# Fitting an antibody to a Pseudomonas DUF3168 protein

A lone tryptophan sits on a strand beside a largely hydrophobic helix in the target, a DUF3168 domain-containing protein from Pseudomonas. The binder is an antibody Fv modelled against this surface. Every structure and binding outcome here is predicted, and none is measured.

Target sequence: MIEKSLIDRLSPLVDGRVYFGVAPVDAAQPRLVIQTVGTTTGFTLAGWDGSSDLAIQLDAWGESFLEALTLAGLAFAAMTTDDADFTTGSADRLADVFENDTKLFSVSWEYTLQP

Starting design: VH: EVQLQQSGAELVRPGALVKLSCKASGFKYNLGIIHWVKQRPEQGLELIGWIQSLLGEIIYDPKFQDKASITADTSSNTAYLQLSSLTSEDTAVYYCARHELSGQIYWGQGTTLTVSS VL: DIKMTQSPSSMSASLGESVTITCKASRDVQNNLSWYQQKPWKSPKTLIYYADRLADGVPSRFSGSGSGQDYSLTISSLESDDTATYYCLQISPDSSTFGSGTKLELK

Modelled complex:
Amino acid sequence: MIEKSLIDRLSPLVDGRVYFGVAPVDAAQPRLVIQTVGTTTGFTLAGWDGSSDLAIQLDAWGESFLEALTLAGLAFAAMTTDDADFTTGSADRLADVFENDTKLFSVSWEYTLQP
Amino acid sequence: EVQLQQSGAELVRPGALVKLSCKASGFKYNLGIIHWVKQRPEQGLELIGWIQSLLGEIIYDPKFQDKASITADTSSNTAYLQLSSLTSEDTAVYYCARHELSGQIYWGQGTTLTVSS
Amino acid sequence: DIKMTQSPSSMSASLGESVTITCKASRDVQNNLSWYQQKPWKSPKTLIYYADRLADGVPSRFSGSGSGQDYSLTISSLESDDTATYYCLQISPDSSTFGSGTKLELK
């Protein structure tokens, strides 16, 4: 189960604060947010629906730039560990984000997953 | 107990090259963000640069762009600072510092480098 | 490129007094500011991170405040052990800069 593998790898880094799509408005920091980015949008919480080229965006959010960057590094290490549910084919750094309304920082990477 | 253990004091001649090390131990996670800091005798702290070792990303202060080379070996939890074309201006104590996810920054004990003709 | 202006460069104070050290950044650093204490011949010690959060093991007489471009370290009820040089550090995506330091001496 790719969803379970993502949760199992990432949850320990953030005390379970892993969210798909969007985090709750009052989510505690630091946190991770997963978004589907691929041209085939088969990624669901129930798993891959036969797509072999799935891309996700993983956002590492923190109250400071260093918190977000530290979490992004830990997430990268977790995401580049292969297992039976998927292997990571590529990873690409995206632009950093500062969200003025919340004063939060995101350091984000895009991962290509191969079930 | 968390610890950053830096390599021992160095006495070198001008024009030489030196590689200083900083080994992390006792931390929950592998080597991540390491800062390198220079302090000349009776002077303030100067940032040399830093590395996010898990991402392979390195940033140098412009003053050190042509002087310093920062690397890391995440398998040994060790960061390195290489200094080239040494002069008397490079005589200083060099510190490493590691950022934790909590926001806490831990410091190594420092390595004294003396450049003497 | 972010410039940090730390003041004063030095100060003297008596036991039991309170002092405030300031750092001004050339632009908003979004609370990415830490404060350090360094005694002669010693490594720096972290006091405050994220502008106002007290580091583990640091006495509560140390406090940080500020936002945007203007940050302060306040040391209340000064003790002889507080004789040291104090530095601020900002870290942002494209720049990291120490303040010039404030030497504090107790009478």

Numbering runs sequentially along each chain. Binder residues are marked VH or VL, and each variant is built on the current lead, initially the starting design.

## The central helix and its charged borders

How do VH L55W and VL Y50D affect complex formation? They are predicted to leave it about the same, so the lead stays. The tryptophan keeps leucine's contacts with target A72, G73, F76 and W109 and adds L69 and R93. The aspartate retains a hydrogen bond to target S64 but brings negative charge near E63 and E67. A gain and a penalty may cancel.

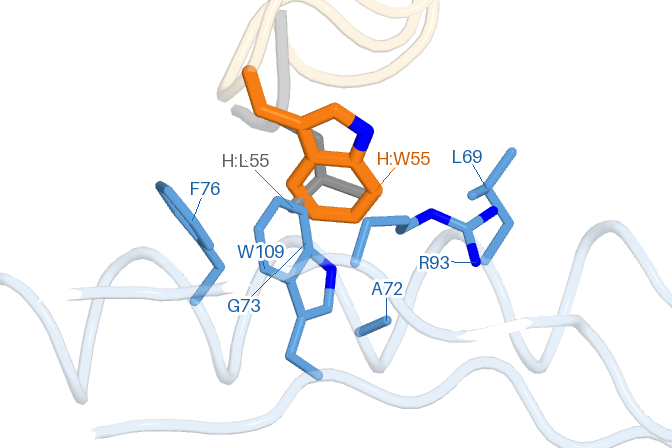
VH L55W beside target F76, R93 and W109, with the old side chain gray, the new one orange and target residues blue. Here and below, any dashes link polar atoms that lie close in one sampled model; the text counts only contacts that most of the models share.

Do VH Y29G and VH I33Y improve binding? No, predicted binding declines sharply. Glycine gives up tyrosine's packing against target L13 and L74, while VH Y33 keeps target L66 and L69 but loses T70. Either the uncovered hydrophobic patch or the bulkier ring could be responsible.

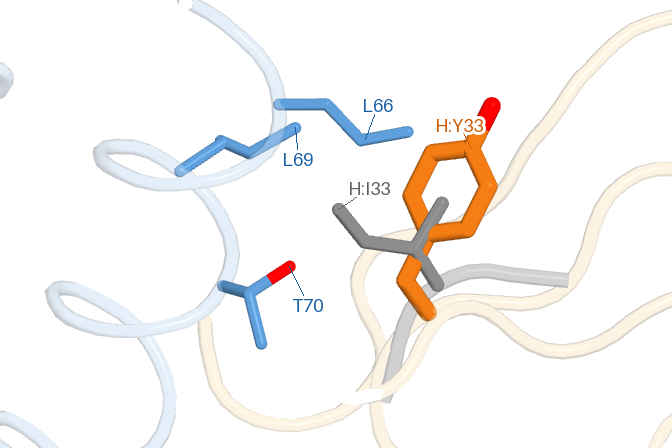
VH I33Y with target L66, L69 and T70.

Does a variant with VL R53V and VL I91V lose or gain affinity? Predicted affinity hardly moves. VL V91 still reaches target L66, while VL V53 gives up the salt bridge to target E63, suggesting that this charge pair is dispensable.

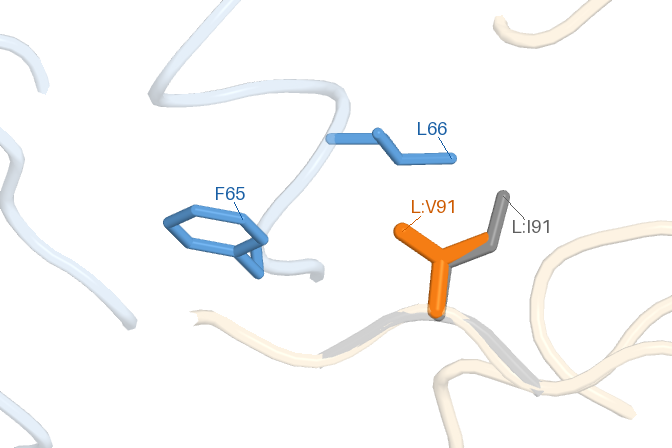
VL I91V near target F65 and L66.

Do VH L55R and VL I91L leave binding unchanged? No, predicted binding falls steeply. The variant cannot be placed reliably, so its contacts are unknown. VH L55 lies against target A72, G73, F76 and W109, a nonpolar patch that probably suits a charged arginine poorly. Reshaping VL 91 beside target L66 may also contribute.

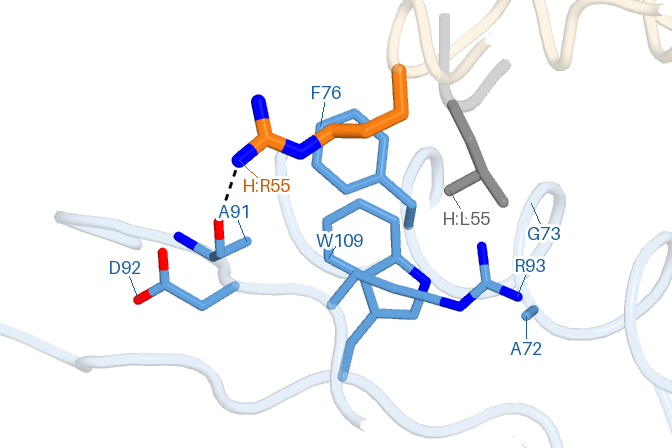
VH L55R with target residues including F76, R93 and W109.

Are VH I33F, VH H99Y, VL Y50D and VL R53A together an upgrade? No, they are a large predicted downgrade. VH F33 loses contact with target T70, and VH Y99 packs against that threonine without histidine's hydrogen bond. The VL substitutions remove a positive charge and add a negative one near target E63, plausibly causing repulsion.

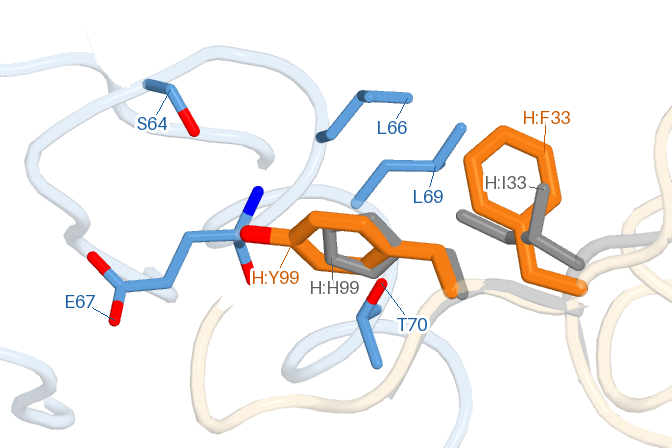
VH H99Y and VH I33F around target L66, E67, L69 and T70.

Suppose VL R53K and VL S92A are present: is the binder poorer? No, it is predicted to be about as good, and the lead stays. Lysine preserves the positive charge and the salt bridge to target E63. Alanine, like serine, only grazes target F65.

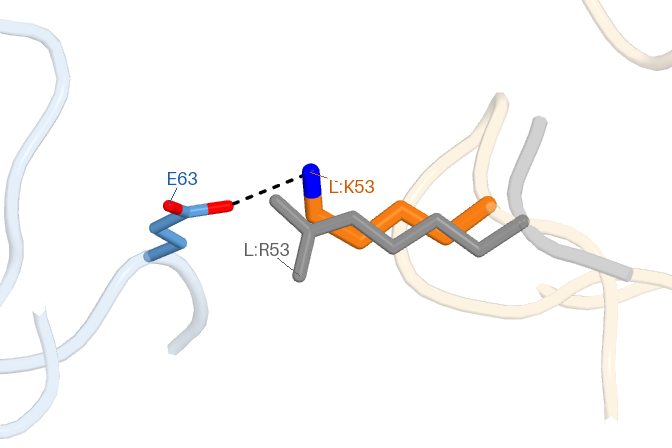
VL R53K beside target E63.

## The aromatic patches

What do VH N30P and VL Q30Y do to complex formation? They are predicted to favor it, and this variant becomes the current lead. VL Y30 meets target F98 and F105 as glutamine does, perhaps fitting their rings better. VH P30 brushes target L74, where asparagine has no lasting contact, and may stiffen its loop. Neither can be credited alone.

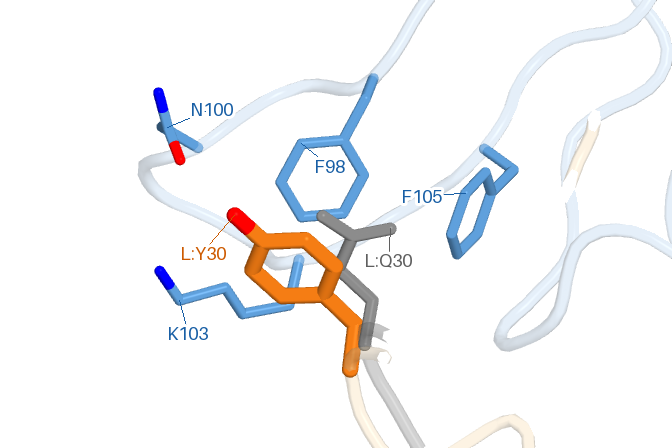
VL Q30Y near target F98 and F105.

Does binding improve with VH L54H, VH L55F, VH H99F and VL S92T? Yes, predicted binding improves, and all four join the current lead. VH F55 keeps leucine's contacts and adds target L69. VH F99 trades the hydrogen bond to target T70 for packing across L66, E67 and T70. VH H54 keeps target G73 but loses L74, and VL T92 still only skims target F65. Broader aromatic coverage of the helix is a plausible explanation.

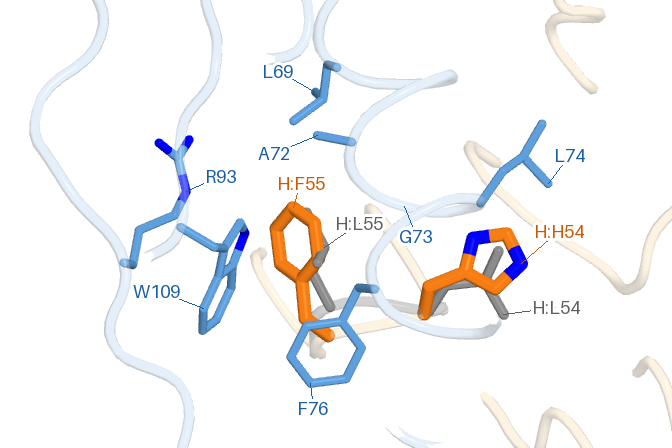
VH L55F and VH L54H near target L69, G73, F76 and W109.

Is affinity lost or gained with VH H35Y, VH F55V, VH E57D and VL Y50F? The variant is predicted to lose affinity. VH V55 reaches target F76 and W109 but no longer L69, A72 or G73, a likely cost. VH Y35 loses a faint contact with target L66, while VH D57 keeps the salt bridge to target R93. VL F50 lacks the hydroxyl that, in the current lead, bonds to the backbone of target E63.

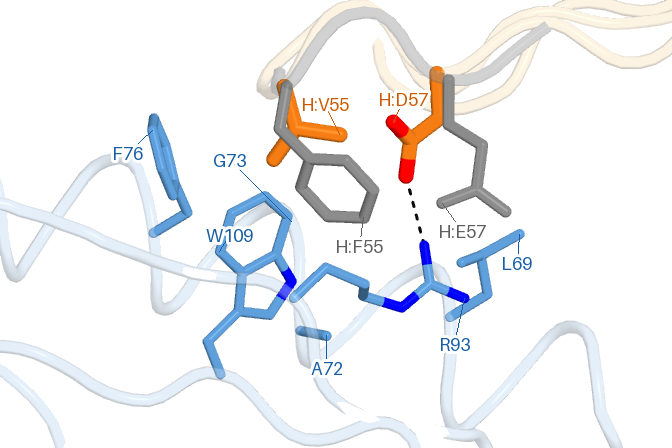
VH F55V and VH E57D near target F76, R93 and W109.

Is binding unchanged by VH I33V and VL Y30N? Yes, predicted binding is essentially unchanged, and neither is kept. Valine preserves the current lead's packing against target L69 and T70. Asparagine holds target F98 but loses F105, so an aromatic ring at VL 30 appears optional.

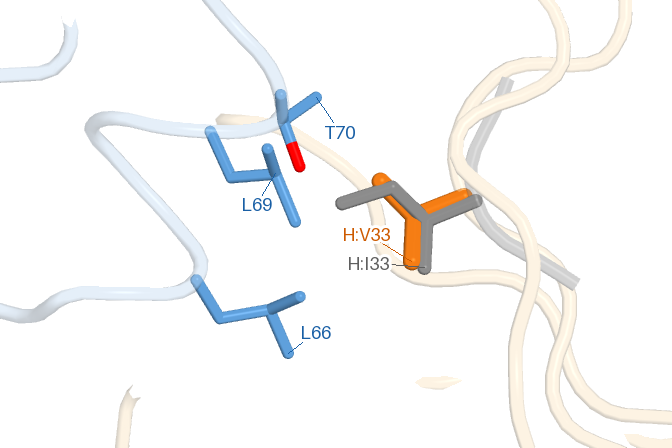
VH I33V with target L66, L69 and T70.

## The helix backbone

Are VH Q52S and VL N32V an upgrade over the current lead? No, they are a predicted downgrade. VH Q52 and VL N32 form hydrogen bonds to the backbone of target L69 and F65, respectively, and both bonds disappear. Serine is probably too short, and valine has no polar side-chain group. VL 30 and VL 32 also lose contact with target F105.

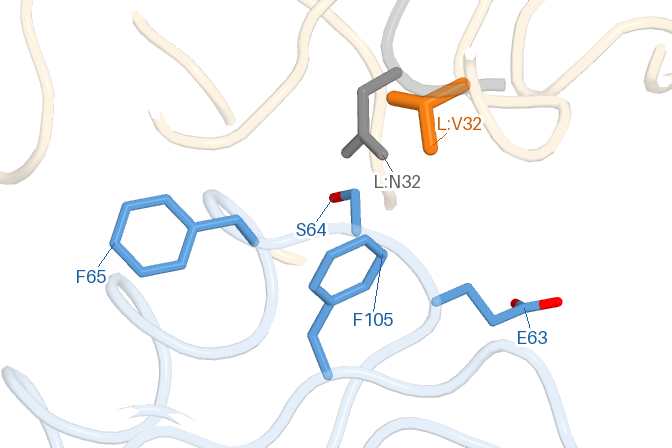
VL N32V near target S64, F65 and F105.

Would VH Q52Y, VL Y50H, VL T92W and VL P93V make a poorer binder? Yes, a much poorer one is predicted. VH Y52 bonds to the backbone of target T70 instead of L69, and the backbone bonds from VL 50 and the unchanged VL N32 vanish. VL V93 keeps proline's contacts, and VL W92 gains packing against target F98 and F105. The added bulk may disturb the surrounding polar fit.

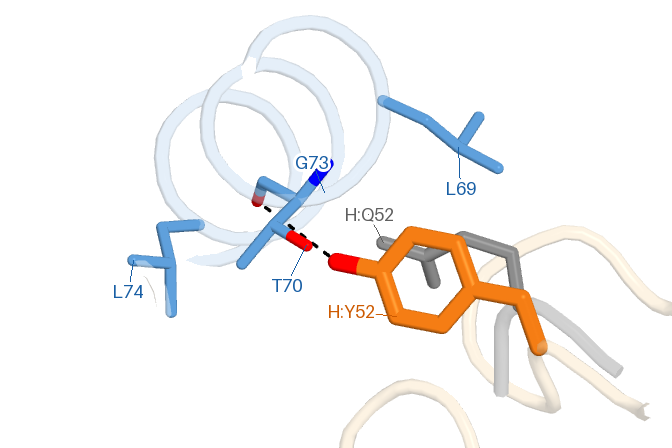
VH Q52Y beside target L69, T70 and G73.

## The helix face and neighboring loops

How does complex formation respond to VH F99V and VL T92N? It is predicted to be about the same, so the lead stays. Valine keeps target L66 but loses E67 and T70, while asparagine only brushes target F65 and F105. The large ring at VH 99 therefore seems unnecessary.

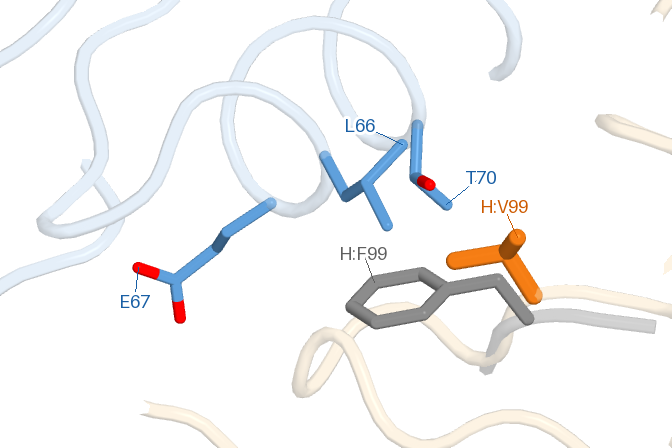
VH F99V with target L66, E67 and T70.

Do VH Y29I and VH H54V improve on the current lead? No, predicted binding declines. Isoleucine keeps target L74 but not L13, while valine keeps target G73 and adds F76. As with VH Y29G, losing tyrosine's reach may matter, although neither variant isolates it.

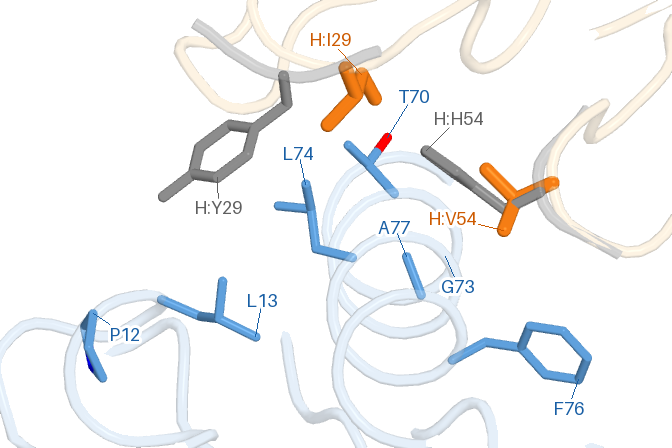
VH H54V and VH Y29I near target L13, G73, L74 and F76.

Does affinity rise or fall with VH Y29A, VH F55G, VH L101R and VL Y30L? Predicted affinity falls greatly, and no dependable model of the complex emerges. Alanine and glycine remove two rings that cover hydrophobic patches, and arginine puts charge where leucine meets target P30, E67, T70 and L71. These seem likelier causes than leucine at the otherwise tolerant VL 30.

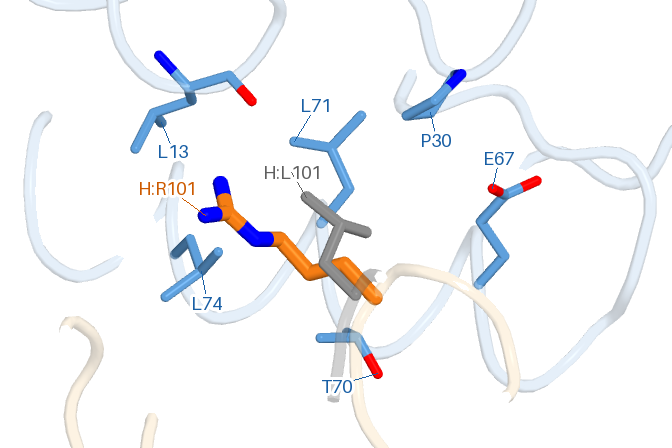
VH L101R, laid onto the earlier design's pose, near target P30, T70 and L71.

Do VL Y30M and VL Y50T leave binding as it is? Yes, predicted binding is on a par, and neither is adopted. Methionine preserves packing against target F98 and F105. Threonine loses the backbone bond to target E63 and only grazes E63 and S64, suggesting that these contacts contribute little.

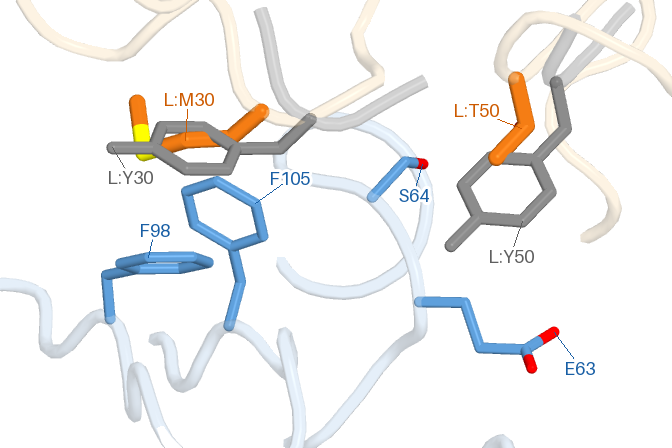
VL Y30M and VL Y50T with target E63, S64, F98 and F105.

## The whole interface

The best design carries VH N30P, L54H, L55F and H99F with VL Q30Y and S92T. It is predicted to bind better than the start, with a confidently modelled interface.

Final design: VH: EVQLQQSGAELVRPGALVKLSCKASGFKYPLGIIHWVKQRPEQGLELIGWIQSHFGEIIYDPKFQDKASITADTSSNTAYLQLSSLTSEDTAVYYCARFELSGQIYWGQGTTLTVSS VL: DIKMTQSPSSMSASLGESVTITCKASRDVYNNLSWYQQKPWKSPKTLIYYADRLADGVPSRFSGSGSGQDYSLTISSLESDDTATYYCLQITPDSSTFGSGTKLELK

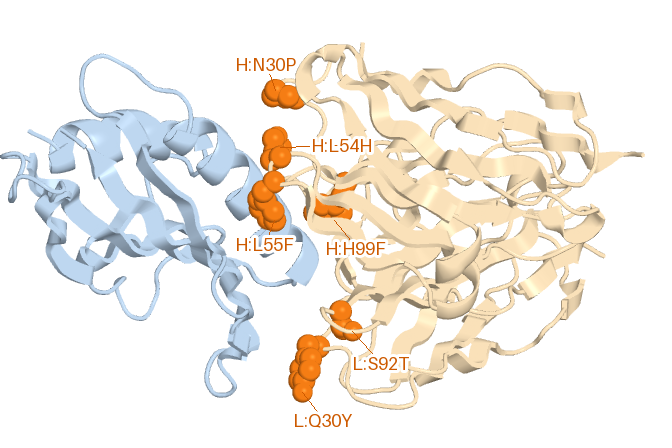
The final complex, with the target pale blue, the binder pale orange and side chains that differ from the start as orange spheres.

What does this target want from a binder? Since substitutions always come in groups, each preference is an inference. The predictions favor hydrophobic coverage of the central helix: a large nonpolar side chain at VH 55 toward target F76 and W109, tyrosine at VH 29 spanning target L13 and L74, compact isoleucine or valine at VH 33, and probably leucine at VH 101. They also favor the amides of VH Q52 and VL N32, which bond to the target's backbone.

VH 99 and VL 30, 50 and 53 allow more variety. The predictions argue against shrinking VH 29 or VH 55, placing rings at VH 33, adding bulk at VH 52 and VL 92 together, or putting arginine against the hydrophobic patches.